# Shaping a minibinder for a MoaD/ThiS family protein

The target was a MoaD/ThiS family protein from Bacillaceae.

Target sequence: MKVIYRYFGVPVPVLTDEKKEIEIGIGSTIDELMNVLCADMEEASSEMLQKATFLVNNIGAKRETVLNDNDEIIILNPIGGG

Starting binder: HNISKKERQRIRNLKEFASDVLNGMAEYFDVSEKTKRKFKKRAKKFLDRLYEEAGSAAAFVEAFLAFYKKMQRELMEAAAQ

Structure prediction before any mutation:
């Protein structure tokens, strides 16, 4: 399935405030999405993103939230770590 | 009717979410308590106005995200001083 994401926070590789699309497994959670997005990141950047908050289709969400095809995820990172 | 009752409730929920996010962000930066209170007060004033003016949940979110970027940048600058 395809989801759309945007990132707001300090610059990290791969993540920007522009809309991007990614293919993930059907029934994936936000946590699983974040694992895919952070796979190539340094440990410090990945740990920082553990504190992120999320919107899914303009509704507050948690890492356990199950995603559906064409969901729009906003990732909000308050901390600049690197 | 400019905004449905359901849409108004979504915007109200978003205001509470956004308030928690912006207040939490102010606490993460190494700035004085006076500076944190200044930013939190600005955030409250902005969100109160946005709640009254936003025509949809989507419009609220876009305005909130723009403010989030600006506030984060300003907090980073303040922390660097």
């Amino acid at each position: 399935m395809k989801v759309i994401y945007r990132y707001f926070g300090v610059p990290v590789p791969v993540l920007t405030d522009e809309k991007k699309e990614i293919e993930i497994g059907i029934g994936s959670t936000i946590d699983e999405l974040m694992n895919v997005l952070c796979a190539d990141m340094e440990e410090a950047s990945s740990e920082m993103l553990q504190k992120a908050t999320f919107l899914v289709n303009n509704i507050g969400a948690k890492r356990e939230t199950v995603l559906n095809d064409n969901d729009e995820i906003i990732i909000l990172n308050p901390i600049g770590g690197g | 009717h400019n905004i449905s009752k359901k849409e108004r409730q979504r915007i109200r929920n978003l205001k509470e979410f956004a308030s928690d996010v912006l207040n939490g962000m102010a606490e993460y930066f190494d700035v004085s308590e006076k500076t944190k209170r200044k930013f939190k007060k600005r955030a409250k004033k902005f969100l109160d106005r946005l709640y009254e003016e936003a025509g949809s949940a989507a419009a609220f979110v876009e305005a909130f995200l723009a403010f989030y970027k600006k506030m984060q940048r300003e907090l980073m600058e303040a922390a660097a001083q």

All structures and binding outcomes here are computational predictions, and none was measured in an assay.

## Helix 1, the following loop and helix 3

The first trial was F17→N, and predicted binding deteriorated sharply relative to the starting binder. In the binder's helix 1, F17 had rested against the target's L55, G60 and L76. Asparagine found no lasting partner, the pose shifted, and binder E62 lost its salt bridge to target R6. This greasy patch probably needs a large nonpolar side chain to cover it.

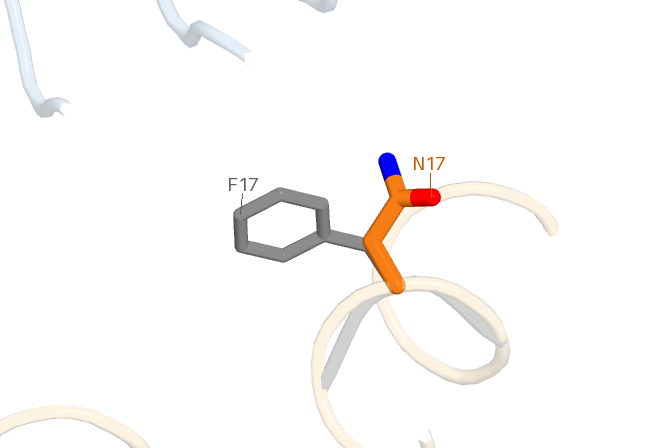
F17→N with the old binder laid onto the new pose, the old side chain gray and the new one orange; target residues, blue in close-ups, are too distant to appear here. Only one of the repeated predictions is pictured each time, with dashes for its possible hydrogen bonds; the text counts only contacts that most of the models share.

The consequence of F29→I with Q72→H was essentially preserved binding in the model. At binder loop position 29, isoleucine only grazed the target's P78 and G80, much as phenylalanine had grazed P78. In helix 3, histidine kept the glutamine's contact with target G9 and added V10, but the pair was not carried forward.

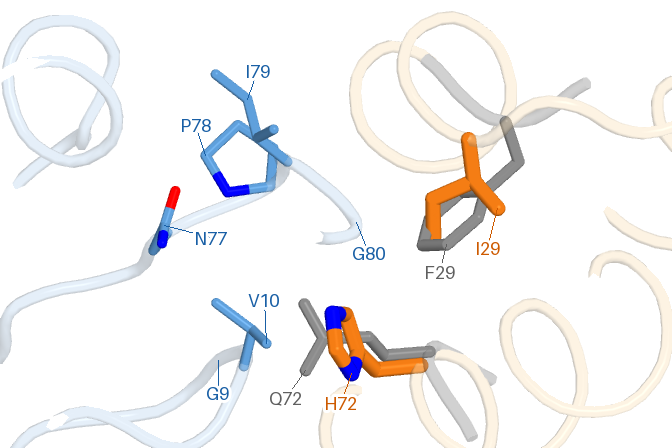
F29→I and Q72→H near target G9, V10, P78 and G80.

Grafting Q72→R alone onto the running best left its predicted grip about the same. Arginine lay against target G9 just as glutamine had, and its charge found no partner. Q72 stayed.

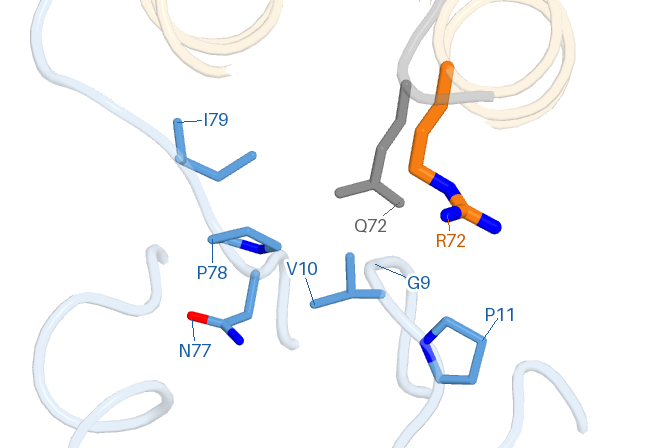
Q72→R near target G9, V10 and P11.

## Around the target's L55 and L76

After L14→F, the predicted affinity was far lower. The binder's L14, in helix 1, had only brushed target L55 and N58. Phenylalanine made fuller contact with L55, but binder V61 lost its own contact with that residue, suggesting that the ring disturbed an existing fit.

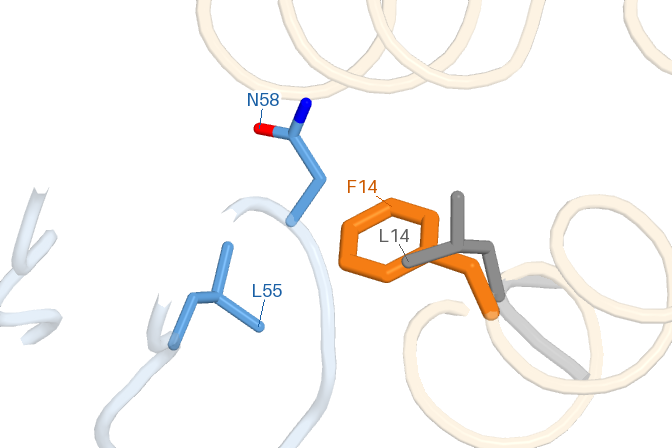
L14→F beside target L55 and N58.

Following L14→R and M25→Y, the binder was predicted to bind far more weakly. Arginine hydrogen-bonded to the backbone of target N58 and leaned on I59. Further along helix 1, tyrosine kept the methionine's contact with target P78 and added G9. Binder Y68, however, came away from target L76. The new contacts evidently did not compensate, though the blame cannot be divided between the substitutions.

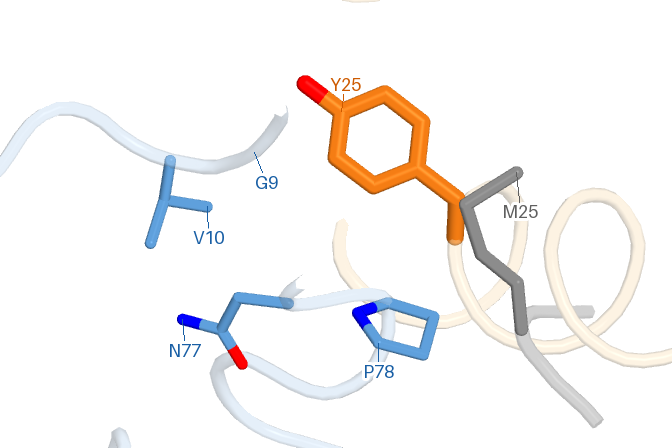
M25→Y near target G9, V10, N77 and P78.

Under F64→Y, the modelled interface became much weaker. F64, in the binder's helix 3, had sat against target L76, whereas tyrosine hardly reached it. The only chemical difference is a hydroxyl, which may be hard to accommodate in such nonpolar surroundings.

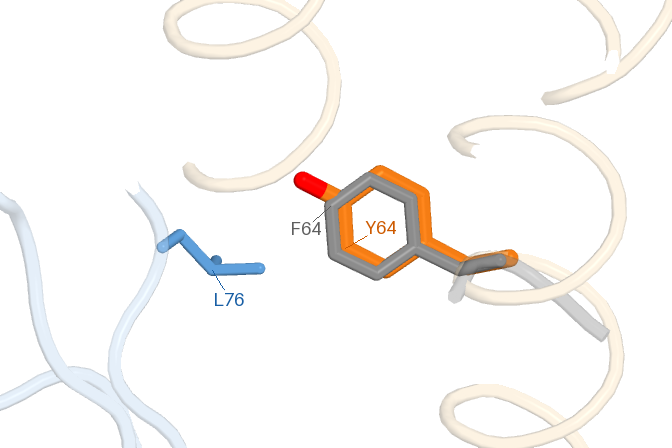
F64→Y beside target L76.

## The target's C-terminal tail and the F8 region

Next came Y28→S, and predicted binding improved relative to the running best. The tyrosine in the binder's helix 1 had simply leaned on target I79. Serine kept that contact and formed hydrogen bonds to the backbone of P78 and G80. A tail rich in glycine offers mostly backbone, which a short hydroxyl-bearing side chain seems well placed to engage. This design became the running best.

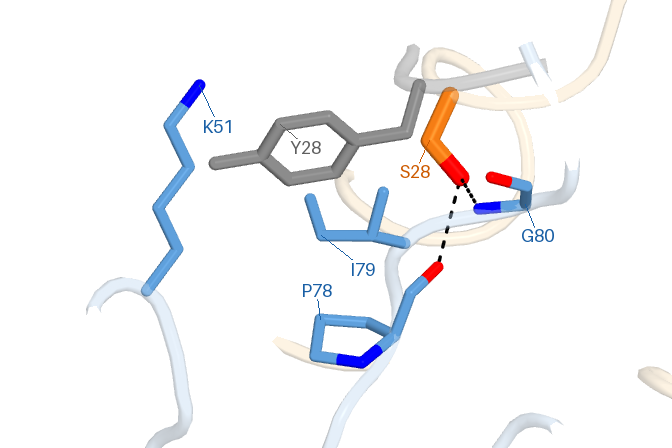
Y28→S beside target P78, I79 and G80.

Y68→R together with K69→P resulted in weakened predicted binding. The binder's Y68 had lain against target F8 and L76 and hydrogen-bonded to the N77 backbone. Arginine kept the L76 and N77 interactions but met F8 through a backbone hydrogen bond instead. Proline gave up the lysine's F8 contact and its salt bridge to target D17, and binder S28 lost its bonds to the tail. Proline may have distorted helix 3, but it was not tried alone.

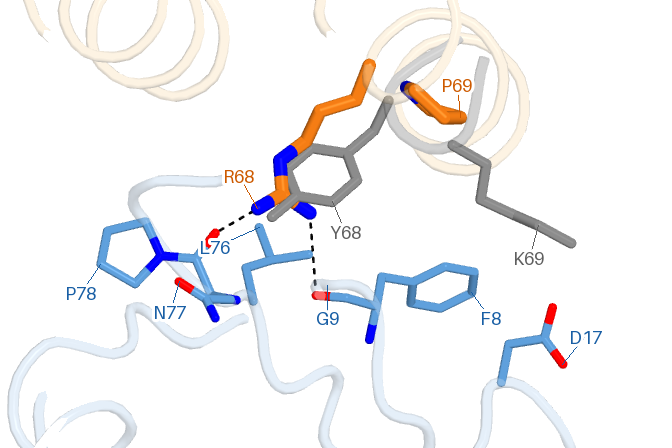
Y68→R and K69→P near target F8, D17, L76 and N77.

Introducing Y68→H left the computed grip on the target about unchanged. Histidine still lay against target F8 and L76, although the hydrogen bond to N77 disappeared. That bond therefore looked dispensable, at least with a ring in place. Y68 was retained.

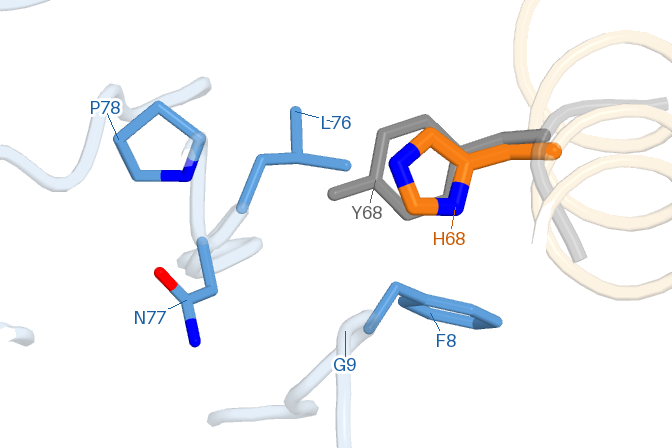
Y68→H near target F8, L76 and N77.

After L65→Y, the expected affinity was far lower. The leucine in the binder's helix 3 had nestled against target F8 and I74. With tyrosine, no reliable bound arrangement emerged, so its contacts cannot be described. A plausible reading is that the site fits a branched aliphatic side chain and lacks room for a long ring.

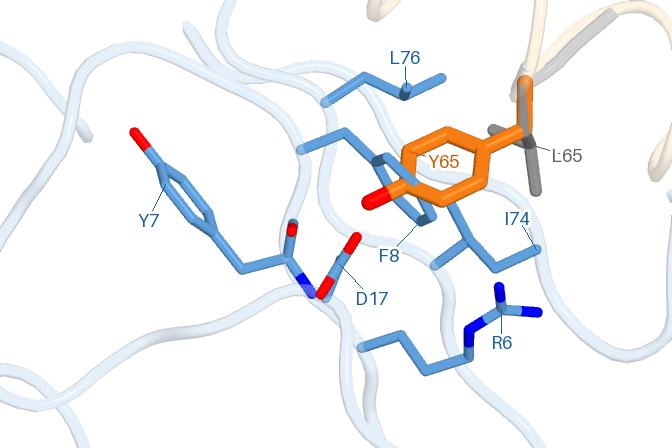
L65→Y with the variant laid onto the earlier design's pose, near target R6, F8 and I74.

With G24→E and Q72→T, the binder was predicted to bind more strongly. Glutamate gave helix 1 a contact with target P78 where glycine had offered nothing steady. Threonine kept target G9 and added V10. The binder's F29 also settled against V10, and its M76 against V10 and P11, while K69 lost contact with target F8. Broader coverage of the target's G9–P11 loop may explain the gain, but the credit belongs to the pair. Both substitutions joined S28 in the running best.

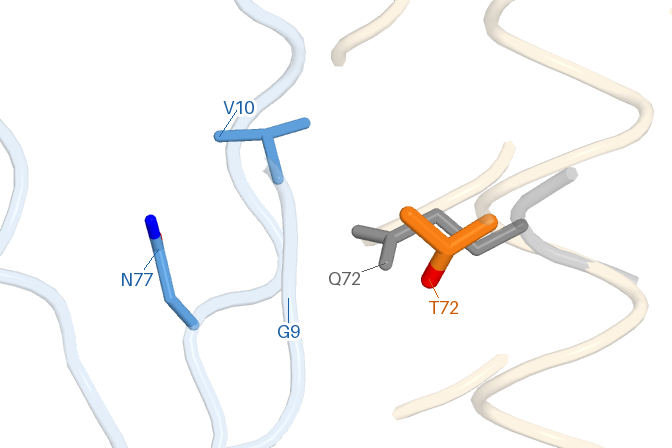
Q72→T near target G9, V10 and N77.

Under M25→I and F29→W, the predicted interface became weaker. Isoleucine preserved the contact with target P78, and tryptophan extended the phenylalanine's reach from target V10 and G80 to G81. Binder T72, however, lost V10. The larger ring may have crowded this corner, though the branched isoleucine could also have contributed.

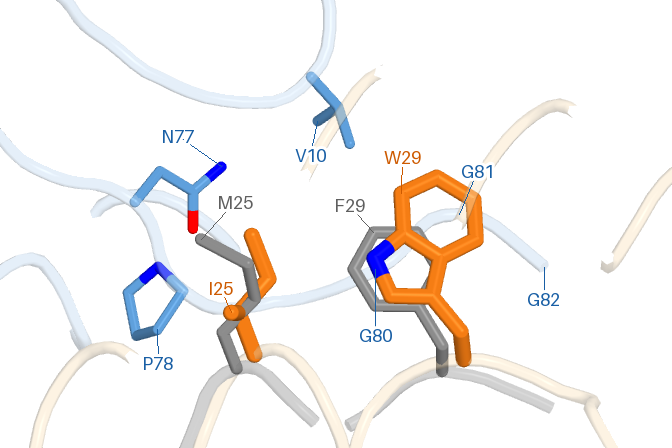
M25→I and F29→W near target V10, P78, G80 and G81.

For E24→V with S28→T, predicted binding stayed level with the running best. Valine touched target P78 as glutamate had, suggesting that this contact needs no charge. Threonine reproduced the serine's I79 contact and its hydrogen bonds to the target's P78 and G80 backbone, as might be expected of another short alcohol. Neither was kept.

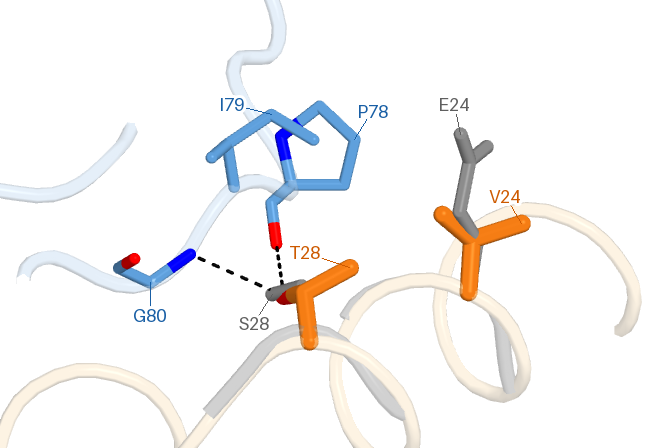
E24→V and S28→T beside target P78, I79 and G80.

## The target's strands and flanking loops

The consequence of F17→L with L65→W was greatly weakened binding in the model. The complex could not be placed with confidence, leaving no trustworthy counterpart to the F17 contacts with target L55, G60 and L76, or the L65 contacts with F8 and I74. The result echoed the earlier ring at binder position 65, but it says little about leucine at 17 on its own.

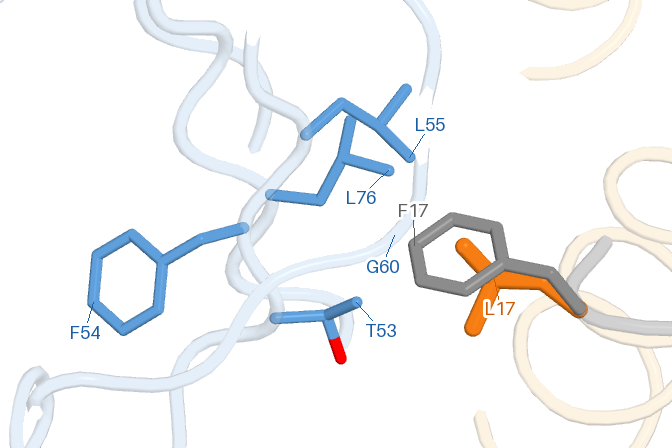
F17→L near target T53, L55, G60 and L76.

Grafting S28→Y and T72→L onto the running best loosened its predicted grip. Tyrosine lay against target P78 and I79 but made none of the serine's backbone hydrogen bonds. Leucine still reached target G9 and V10, while binder E24 and F29 lost their contacts. This fits the earlier preference for serine at 28, although leucine may share responsibility.

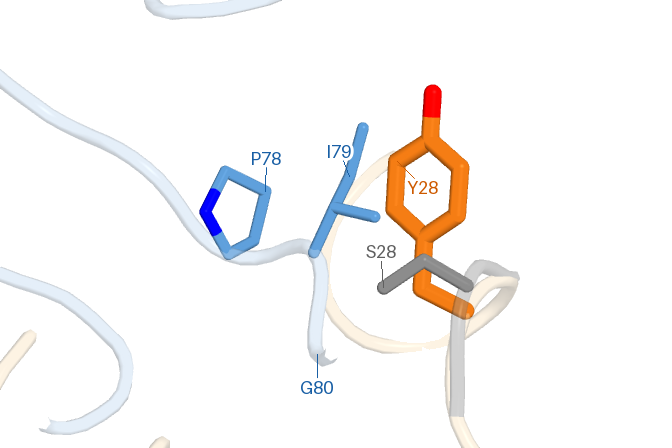
S28→Y beside target P78, I79 and G80.

After F17→W, the computed affinity was lower. Tryptophan kept target L55 and L76 but exchanged G60 for T53. Taken with the asparagine trial, this suggests that the patch needs nonpolar bulk of a particular shape, which phenylalanine matched better.

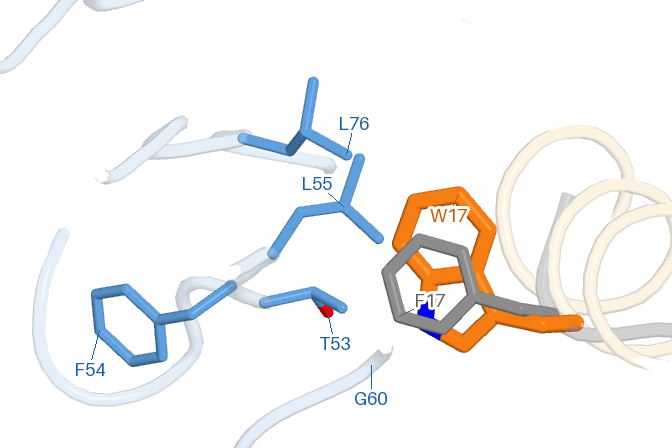
F17→W near target T53, L55, G60 and L76.

Following L14→Q, the binder was expected to bind more weakly. Glutamine replaced the leucine's light touch on target L55 and N58 with a hydrogen bond to the N58 backbone. As with phenylalanine here, binder V61 lost target L55, so L14 may matter mainly by supporting its neighbors' fit.

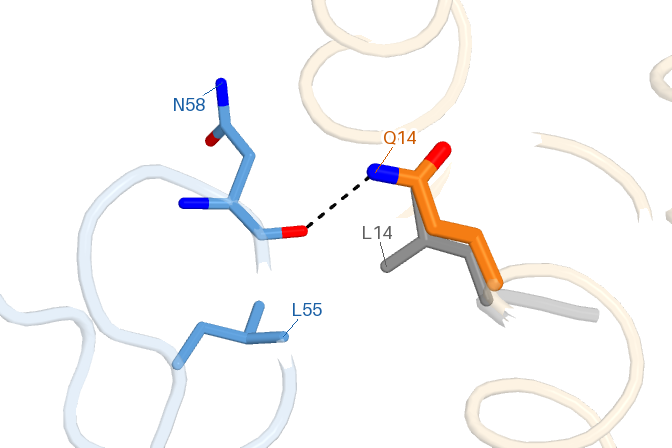
L14→Q beside target L55 and N58.

Under L14→S and F29→T, the modelled interface became weaker. Serine only skimmed target N58, and threonine gave up V10 and G80 for a glancing contact with I79. The binder's M25, T72 and L75 now met target I79, while E24 and M25 lost P78 and S28 lost its hydrogen bond to that residue. The tail appeared to sit differently, but neither substitution was isolated.

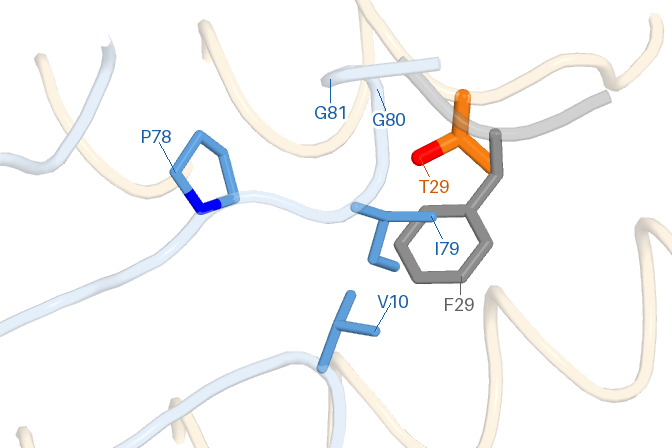
F29→T near target V10, I79 and G80.

With E24→G and Y68→H, predicted binding persisted roughly unchanged from the running best. Glycine kept only a faint contact with target P78, and histidine again held F8 and L76 without the N77 hydrogen bond. This hints that T72 mattered more than E24 in their joint gain, though Q72→T was never tried alone. The pair was not adopted.

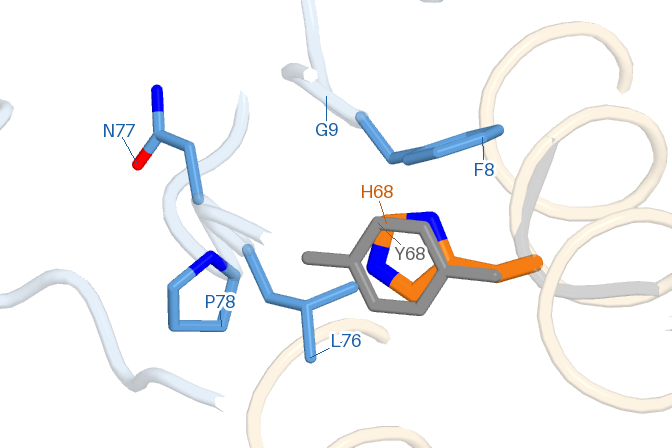
Y68→H near target F8, L76 and N77.

## The whole interface

The best design overall carried G24→E, Y28→S and Q72→T. It was predicted to bind far better than the starting binder, with a confidently modelled interface.

Final binder: HNISKKERQRIRNLKEFASDVLNEMAESFDVSEKTKRKFKKRAKKFLDRLYEEAGSAAAFVEAFLAFYKKMTRELMEAAAQ

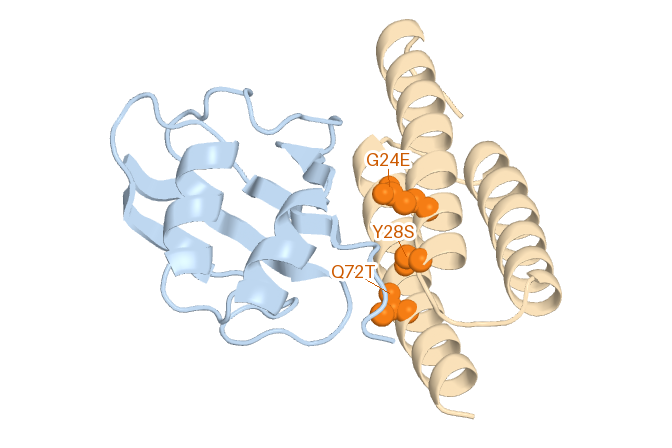
The final complex, with the target pale blue, the binder pale orange and side chains that differ from the start shown as orange spheres.

The predictions favor a closely fitted nonpolar core against the target's strands. That means binder F17 on target L55, G60 and L76, F64 on L76, and L65 on F8 and I74, with L14 and V61 beside L55. Binder position 68 accepted tyrosine or histidine against target F8 and L76. Salt bridges from binder E62 to target R6 and from K69 to D17 accompanied this core, although their individual worth was not tested.

At the target's tail, the predictions favor a short hydroxyl-bearing residue at binder position 28, serine or threonine, to bond with the P78 and G80 backbone. Binder M25 against target P78, and F29, T72 and M76 around target V10, completed the best interface, while position 24 appeared tolerant.

They argue against larger rings at binder positions 17 and 65, asparagine at 17, an added hydroxyl at 64, and replacing L14, even when the replacement gains a hydrogen bond. Proline at 69 and tryptophan at 29 also deserve caution, though each appeared only in a pair with weaker predicted binding.